The target is a STAS domain-containing protein from Aliamphritea.

Target sequence: MAPFSCKPEAPDTLLLSGDLIFATAEHARQVTEARLAERTGRVVMDFSEISRVDSSALAFWLSCQRLAERNSLSLEAYNFPDEMVQMAELVGLSSSRIWK

Starting antibody Fv, with heavy and light chains each numbered sequentially: VH: EVQLQQSGPELVKPGASVKISCKASGYIFTFYNMNWMKQSPEKSLEWIGEIVPILESTTDNQKFKAKATLTVDKSSSTAYMQLKSLTSEDSAVYYCARWPFKYWGQGTSVTVSS VL: DIVLTQSPASLAVSLGQRATISCRASESFNEERTGKKQWYQQKPGQPPKVLIYAISNLASGVPARFSGSGSGTDFSLNIHPVEEDDIAMYFCQQRLSRISTFGGGTKLEIK

The two are predicted to dock like this:
Amino acid sequence: MAPFSCKPEAPDTLLLSGDLIFATAEHARQVTEARLAERTGRVVMDFSEISRVDSSALAFWLSCQRLAERNSLSLEAYNFPDEMVQMAELVGLSSSRIWK
Amino acid sequence: EVQLQQSGPELVKPGASVKISCKASGYIFTFYNMNWMKQSPEKSLEWIGEIVPILESTTDNQKFKAKATLTVDKSSSTAYMQLKSLTSEDSAVYYCARWPFKYWGQGTSVTVSS
Amino acid sequence: DIVLTQSPASLAVSLGQRATISCRASESFNEERTGKKQWYQQKPGQPPKVLIYAISNLASGVPARFSGSGSGTDFSLNIHPVEEDDIAMYFCQQRLSRISTFGGGTKLEIK
Repeated sequence: MAPFSCKPEAPDTLLLSGDLIFATAEHARQVTEARLAERTGRVVMDFSEISRVDSSALAFWLSCQRLAERNSLSLEAYNFPDEMVQMAELVGLSSSRIWK
Repeated sequence: EVQLQQSGPELVKPGASVKISCKASGYIFTFYNMNWMKQSPEKSLEWIGEIVPILESTTDNQKFKAKATLTVDKSSSTAYMQLKSLTSEDSAVYYCARWPFKYWGQGTSVTVSS
Repeated sequence: DIVLTQSPASLAVSLGQRATISCRASESFNEERTGKKQWYQQKPGQPPKVLIYAISNLASGVPARFSGSGSGTDFSLNIHPVEEDDIAMYFCQQRLSRISTFGGGTKLEIK
């Protein structure tokens, strides 16, 4: 199990790494929401170093989106893992909510 | 479905520059990072750098920082790599690849002749 | 700078036997710094093809006789049973903090 990490990178990016699975999801949410709470304007969440995902990853992303809406952040995702894209498509979230 | 189409082979003289293109299709270009690799004739594979299309920011292998410049044209979904001050050591096959490296271009052969 | 040390440089294996290729990443201090690790196969005249991503996940369309394992800085590719179609070059690769690094490659031959 690879531990989850959310590292800020200048100027607007949060680089995510490790696993986004059931065992790591609550920690990932807490760490990432703390990072988002520090921000204004545009935030890019880069998933390129995320390893394993399950359905918890979608719940994680949706929680981040809800926080961003509450705080008026412009939240965007990069490099969404293929498995998350596939899961999002299966539940009907593929175009409007995941990529924006 | 996802395709990366690279520009054709280049035969160039030492000291010249070359600009290799990589046209992406089958996905939204700005949602994924584009990478470039060098493969020498003895088959070693080296990462040159990465560009984030929407930010146009790059992360470069220090070895290639003075050699290669990565750019994109978002309107044409095309990534470019310019190699400058070419020497015989730059003769290689160059690939673009979208991260994760499931999707690769077909490769562009660059030959620097003296 | 991260270095991937891949071994062996060449490997000759009988049909039906097991081939194992090893890779070690330098300078991994803890689990937070563990990079995403992949394996690729490359046949002459073709770009590399991903076999394994994130240490042990089999890529789509890759036969189950390929497997990956590892922890920390060490990871390996197993091929069992080896088939004639497996004659190729193999590369390990890591991505960590936006830096990608490839191993030196392993040439697999059938003996």

All structures and binding outcomes described here are computational predictions, not measurements.

The first variant is light p.Glu31Phe + p.Asn57Asp + p.Leu96Arg + p.Ser97Lys. In the starting design, light Glu31 has no stable contact, Asn57 grazes target Arg52, Leu96 grazes target Glu49, and the Ser97 backbone hydrogen-bonds to that glutamate. The prediction: a much worse binder, so the starting design remains the parent. Light Asp57 gains a salt bridge to target Arg52, but the backbone bond is lost, as are hydrogen bonds from light Tyr53 and Arg95 to target Glu83 and Ser48, respectively. These losses may outweigh the gain, although no single mutation can be blamed.

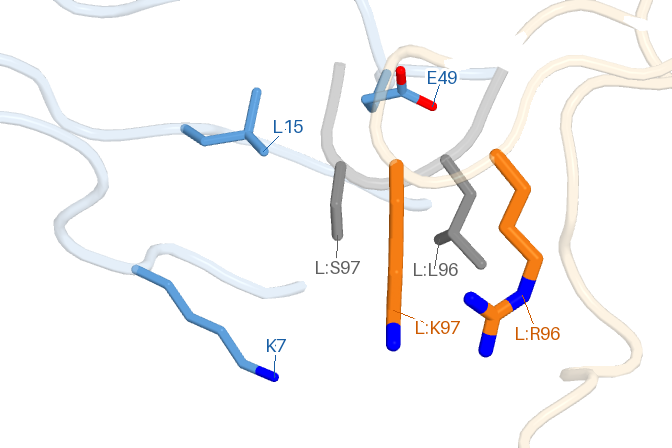
Light p.Ser97Lys and p.Leu96Arg, with old side chains in gray, new ones in orange, and target Lys7, Leu15 and Glu49 in blue. Dashes in these pictures mark polar contacts in a single prediction; the text follows the consensus of the predictions, so the two can differ.

Heavy p.Ile54Leu alters a CDR-H2 residue that rests against target Tyr78. The variant's predicted affinity increases, and it becomes the parent. Heavy Leu54 lightly contacts target strand residues Arg42, Val44, Glu76 and Tyr78, while heavy Phe31 gains packing against target Ser96. Moving the side-chain branch outward may fit this surface better while preserving hydrophobicity.

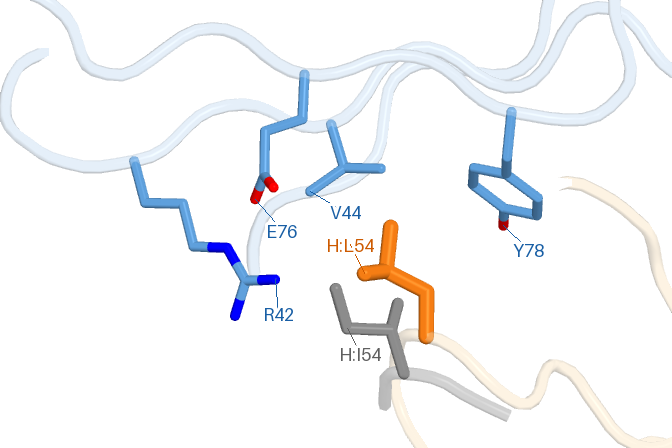
Heavy p.Ile54Leu with target Arg42, Val44, Glu76 and Tyr78.

The next variant combines heavy p.Phe31Leu + p.Pro53Val + p.Trp99Tyr + light p.Glu32Asp. Heavy Phe31 lies against target Ser96 and Trp99 and shares a backbone hydrogen bond with target Asn79; heavy Trp99 contacts target Ser48 and bonds to its backbone. The other two residues lack stable contacts. Carrying these mutations, the binder is improved in predicted binding and becomes the parent. Heavy Leu31 retains the contacts with target Asn79 and Trp99, and heavy Tyr99 keeps those with target Ser48 while adding Asn79. Heavy Val53 stays unengaged, and light Asp32 brushes target Ala2 and Ser51. Heavy Tyr32 gains packing against target Phe80 and light Lys36 engages target Ser48 and Glu49, although two CDR-L3 backbone bonds to Glu49 disappear. A closer fit to the target loops may explain the joint benefit.

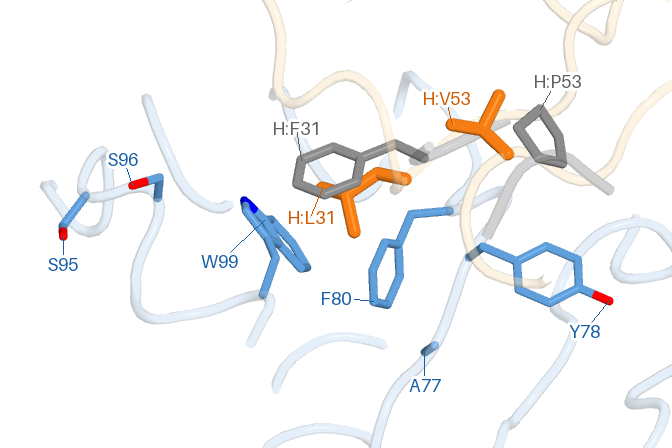
Heavy p.Phe31Leu and p.Pro53Val with target Tyr78, Phe80, Ser96 and Trp99.

Heavy p.Lys102Arg changes a CDR-H3 residue that just reaches target Asp82 and Gln86. The variant is predicted to be about as good a binder as the parent, which is kept. Heavy Arg102 forms a salt bridge with target Asp82, perhaps adding little because heavy Arg98 already pairs with that carboxylate.

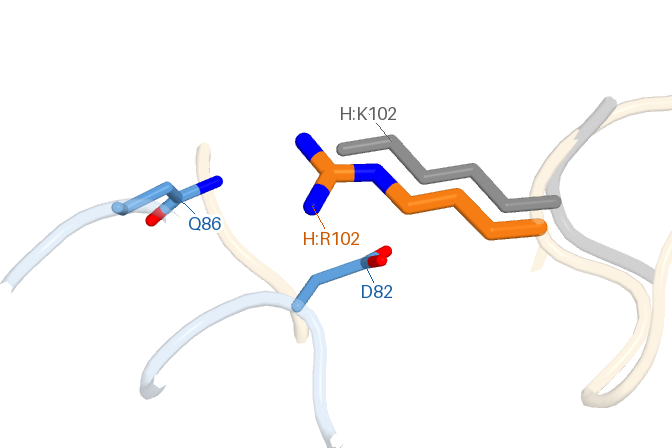
Heavy p.Lys102Arg with target Asp82 and Gln86.

In heavy p.Ile28Ala + p.Thr30Arg + light p.Phe29Ile + p.Arg33Pro, the original heavy Ile28 sits against target Ser96, heavy Thr30 grazes target Tyr78, and neither light residue has a stable contact. With these mutations in place, modelled binding stays level, and the parent stands. Heavy Ala28 loses the packing, heavy Arg30 brushes target Trp99 and Lys100, and light Pro33 brushes target Ala2. The lost contact may be minor or compensated.

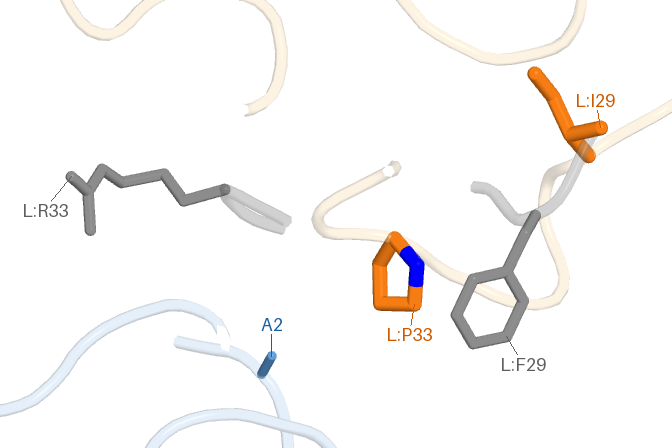
Light p.Arg33Pro and p.Phe29Ile with target Ala2, the parent overlaid on the new pose.

Light p.Gly35Asn adds a side chain at a CDR-L1 position with no persistent contact. Seemingly, its computed affinity matches that of the parent, and it is not adopted. Light Asn35 hydrogen-bonds to target Ser51, which may only repay the cost of displacing water.

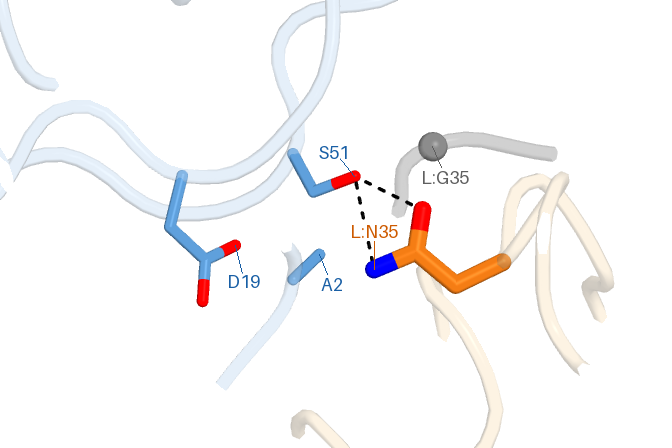
Light p.Gly35Asn with target Ala2, Asp19 and Ser51, the parent overlaid on the new pose.

Light p.Ile99Arg replaces an unengaged CDR-L3 residue. The prediction: essentially no change in binding, so the parent is retained. The arginine also finds no partner, and the bond from light Tyr53 to target Glu83 disappears, suggesting that this bond is dispensable.

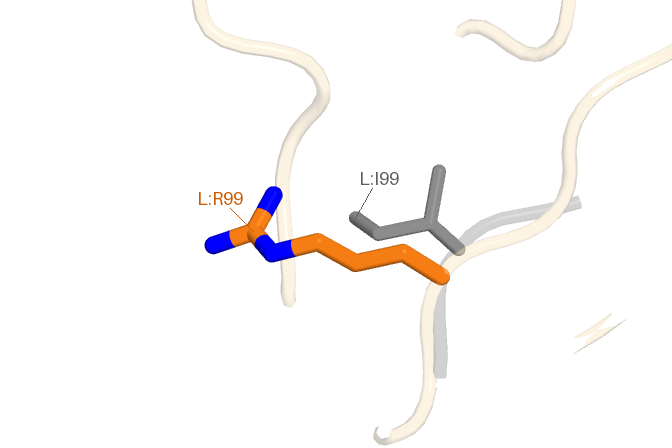
Light p.Ile99Arg, with no target residue near enough to draw.

Heavy p.Leu31Ser + p.Val52Asp + p.Leu54Tyr + p.Leu55Met changes four aliphatic residues. In the parent, heavy Leu31 contacts target Asn79 and Trp99, heavy Val52 and Leu54 lie against target Tyr78 (Leu54 also against Glu76), and heavy Leu55 skims target Thr13, Arg42, Val44 and Tyr78. The variant's predicted affinity decreases sharply, and it is discarded. No reliable binding arrangement emerges. Burying aspartate beside target Tyr78 could be costly, but the mutations are not separated.

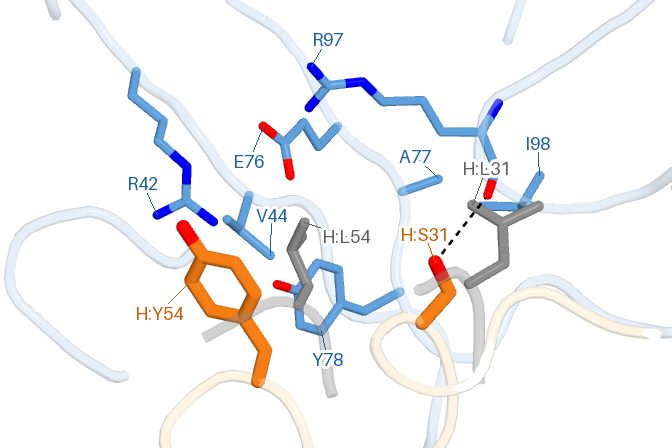
Heavy p.Leu31Ser and p.Leu54Tyr with target Arg42, Val44, Glu76 and Tyr78.

Light p.Phe29Pro affects a CDR-L1 residue lacking stable target contacts. Carrying it, the binder is about unchanged in predicted binding, and the parent stays. The proline is likewise unengaged. Heavy Leu31 gains packing against target Phe80 while light Arg95 loses its salt bridge to target Glu49, changes that may offset each other.

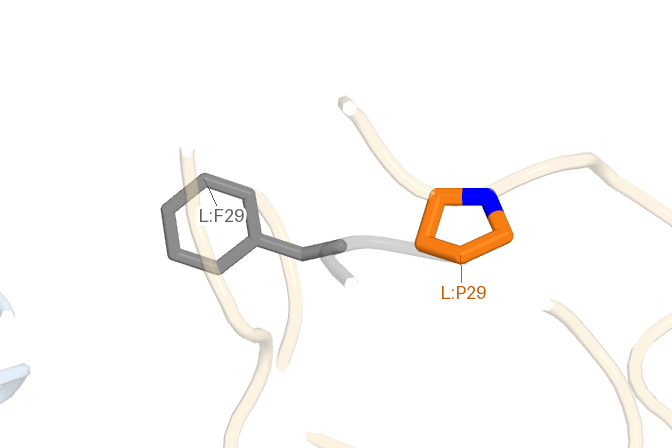
Light p.Phe29Pro, with the parent overlaid on the new pose and no target residue in range.

Light p.Phe29His replaces the same unengaged phenylalanine. The variant is expected to bind about as well as the parent and is not carried forward. Histidine finds no partner either, although heavy Leu31 again reaches target Phe80. This light-chain position appears permissive.

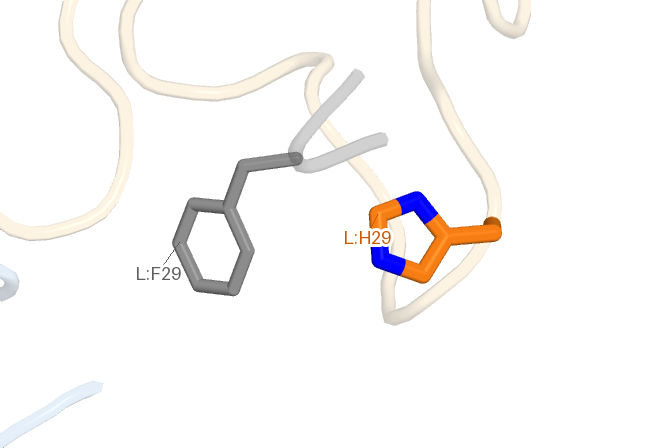
Light p.Phe29His, with the parent overlaid on the new pose and no target residue nearby.

Another variant combines heavy p.Leu31Ile + p.Tyr32Phe + light p.Glu31Lys + p.Lys36Leu. Heavy Leu31 contacts target Asn79 and Trp99; heavy Tyr32 lies against target Asn79 and Phe80, bonding to the latter's backbone. Light Glu31 grazes target Ala2, and light Lys36 bonds to the target Ser48 backbone and rests against Glu49. With these mutations in place, predicted binding falls steeply, and the parent is kept. The complex cannot be modelled with confidence. Phenylalanine and leucine lack hydrogen-bonding side chains, a plausible cause that this combination does not isolate.

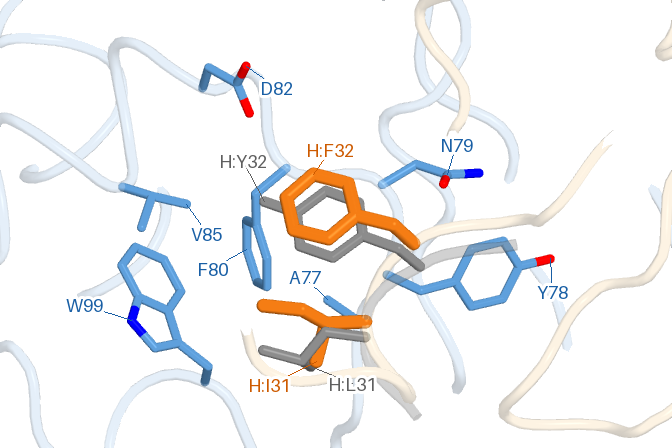
Heavy p.Leu31Ile and p.Tyr32Phe with target Tyr78, Asn79, Phe80 and Trp99.

Light p.Arg33Lys exchanges a residue with no lasting contact in the parent. Seemingly, computed affinity is the same, and the mutation is not retained. Lysine preserves the charge and also stays unengaged, which probably explains the neutral result.

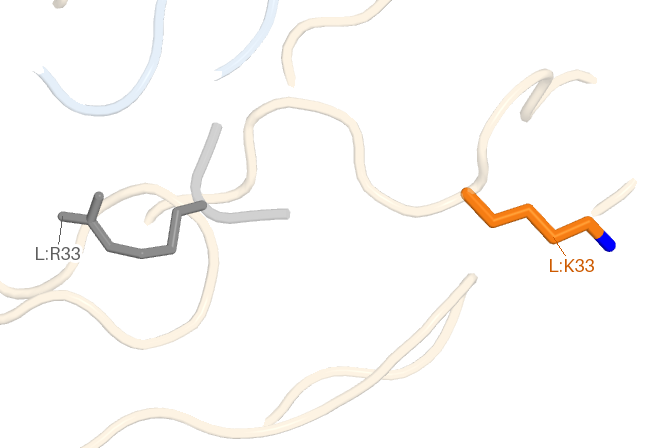
Light p.Arg33Lys, with the parent overlaid on the new pose and no target residue in range.

Heavy p.Leu31Asn alters the residue that pairs with the target Asn79 backbone and leans on target Trp99. The prediction: a much worse binder, which is set aside. Both contacts survive, and heavy Tyr32 gains packing against target Trp99 while heavy Asn33 and Val53 gain hydrogen bonds to target Tyr78. However, heavy Ile28 and Leu54 lose packing against target Ser96 and Glu76, respectively. The contacts do not readily explain so large a drop; a polar amide may be poorly suited beside the tryptophan ring.

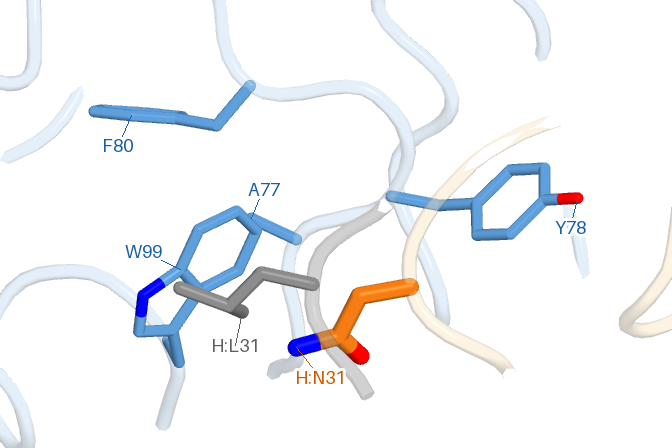
Heavy p.Leu31Asn with target Ala77, Tyr78, Phe80 and Trp99.

The following variant is heavy p.Thr30Val + p.Asn33His + p.Leu55Ser + light p.Arg95Gln. Heavy Thr30 and Leu55 only skim the target around Tyr78. Heavy Asn33 lies against that tyrosine and bonds to target Asn79 through both backbone and side chain, while light Arg95 bonds to target Ser48 and pairs with Glu49. The variant's predicted affinity decreases greatly, leaving the parent in place. Its placement on the target is uncertain, possibly because two polar anchors change together.

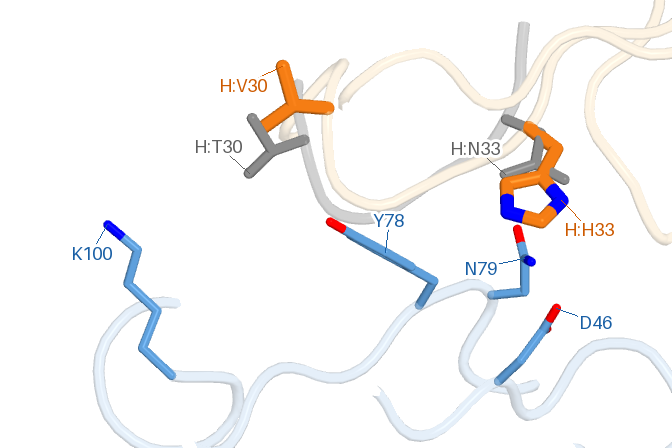
Heavy p.Asn33His and p.Thr30Val with target Asp46, Tyr78, Asn79 and Lys100.

Heavy p.Asn33Gly removes only the side chain that meets target Tyr78 and Asn79. Carrying it, the binder is severely impaired in predicted binding relative to the parent, which is retained. No dependable complex is obtained. The asparagine's packing and hydrogen bond therefore appear important, although glycine may also loosen the loop.

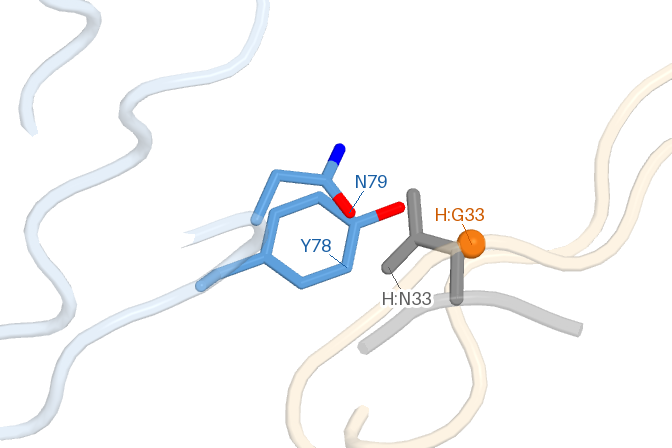
Heavy p.Asn33Gly with target Tyr78 and Asn79.

Heavy p.Asn33Glu + p.Val52Ala + p.Tyr103Lys + light p.Asp32Trp changes that asparagine and the valine resting on target Tyr78. Heavy Tyr103 originally grazes target Asp82, and light Asp32 grazes target Ala2 and Ser51. The variant is predicted to be a far worse binder than the parent and is dropped. The binder shifts: heavy Glu33 still meets target Tyr78 but loses the Asn79 bonds, heavy Ala52 scarcely reaches the tyrosine, and heavy Lys103 is unengaged. Light Trp32 settles against target Ala2 and Pro3, and heavy Lys102 pairs with target Glu83, but these gains apparently cannot replace the central contacts.

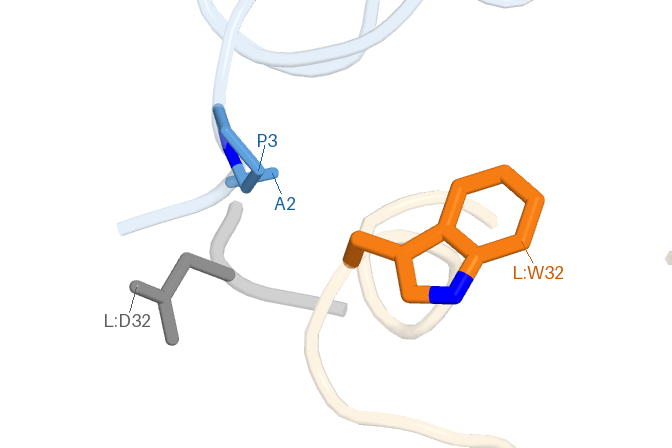
Light p.Asp32Trp with target Ala2 and Pro3, the parent overlaid on the new pose.

The best design carries heavy p.Phe31Leu + p.Pro53Val + p.Ile54Leu + p.Trp99Tyr + light p.Glu32Asp. It is predicted to bind far better than the starting design, with a confidently modelled interface.

Final sequence: VH: EVQLQQSGPELVKPGASVKISCKASGYIFTLYNMNWMKQSPEKSLEWIGEIVVLLESTTDNQKFKAKATLTVDKSSSTAYMQLKSLTSEDSAVYYCARYPFKYWGQGTSVTVSS VL: DIVLTQSPASLAVSLGQRATISCRASESFNEDRTGKKQWYQQKPGQPPKVLIYAISNLASGVPARFSGSGSGTDFSLNIHPVEEDDIAMYFCQQRLSRISTFGGGTKLEIK

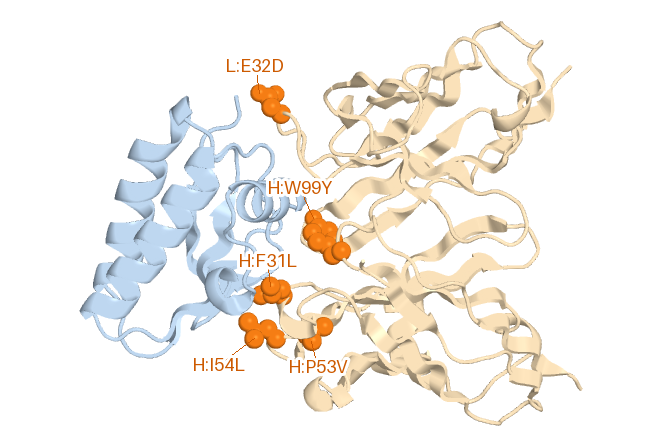
The final complex, with the target in pale blue, the binder in pale orange and side chains that differ from the start as orange spheres.

The predictions favor a binder centered on target Tyr78, Asn79 and Phe80. Heavy Asn33 supplies an amide for Asn79, heavy Tyr32 bonds to the Phe80 backbone, and aliphatic heavy Val52 and Leu54 cover Tyr78, with leucine preferred to isoleucine at 54. Beside target Trp99, heavy position 31 favors leucine strongly over asparagine. Around this center, the favored design uses polar and basic side chains: heavy Tyr99 and light Lys36 and Arg95 at the target Ser48–Glu49 loop, heavy Arg98 at target Asp82, and light Arg98 at target Glu9 and Asp46. The predictions disfavor replacing heavy Asn33 and, less conclusively, putting charge into the aliphatic patch or removing several hydrogen-bonding groups together. An extra peripheral hydrogen bond or salt bridge offers little expected gain, as do single changes at the unengaged light positions 29, 33 and 99.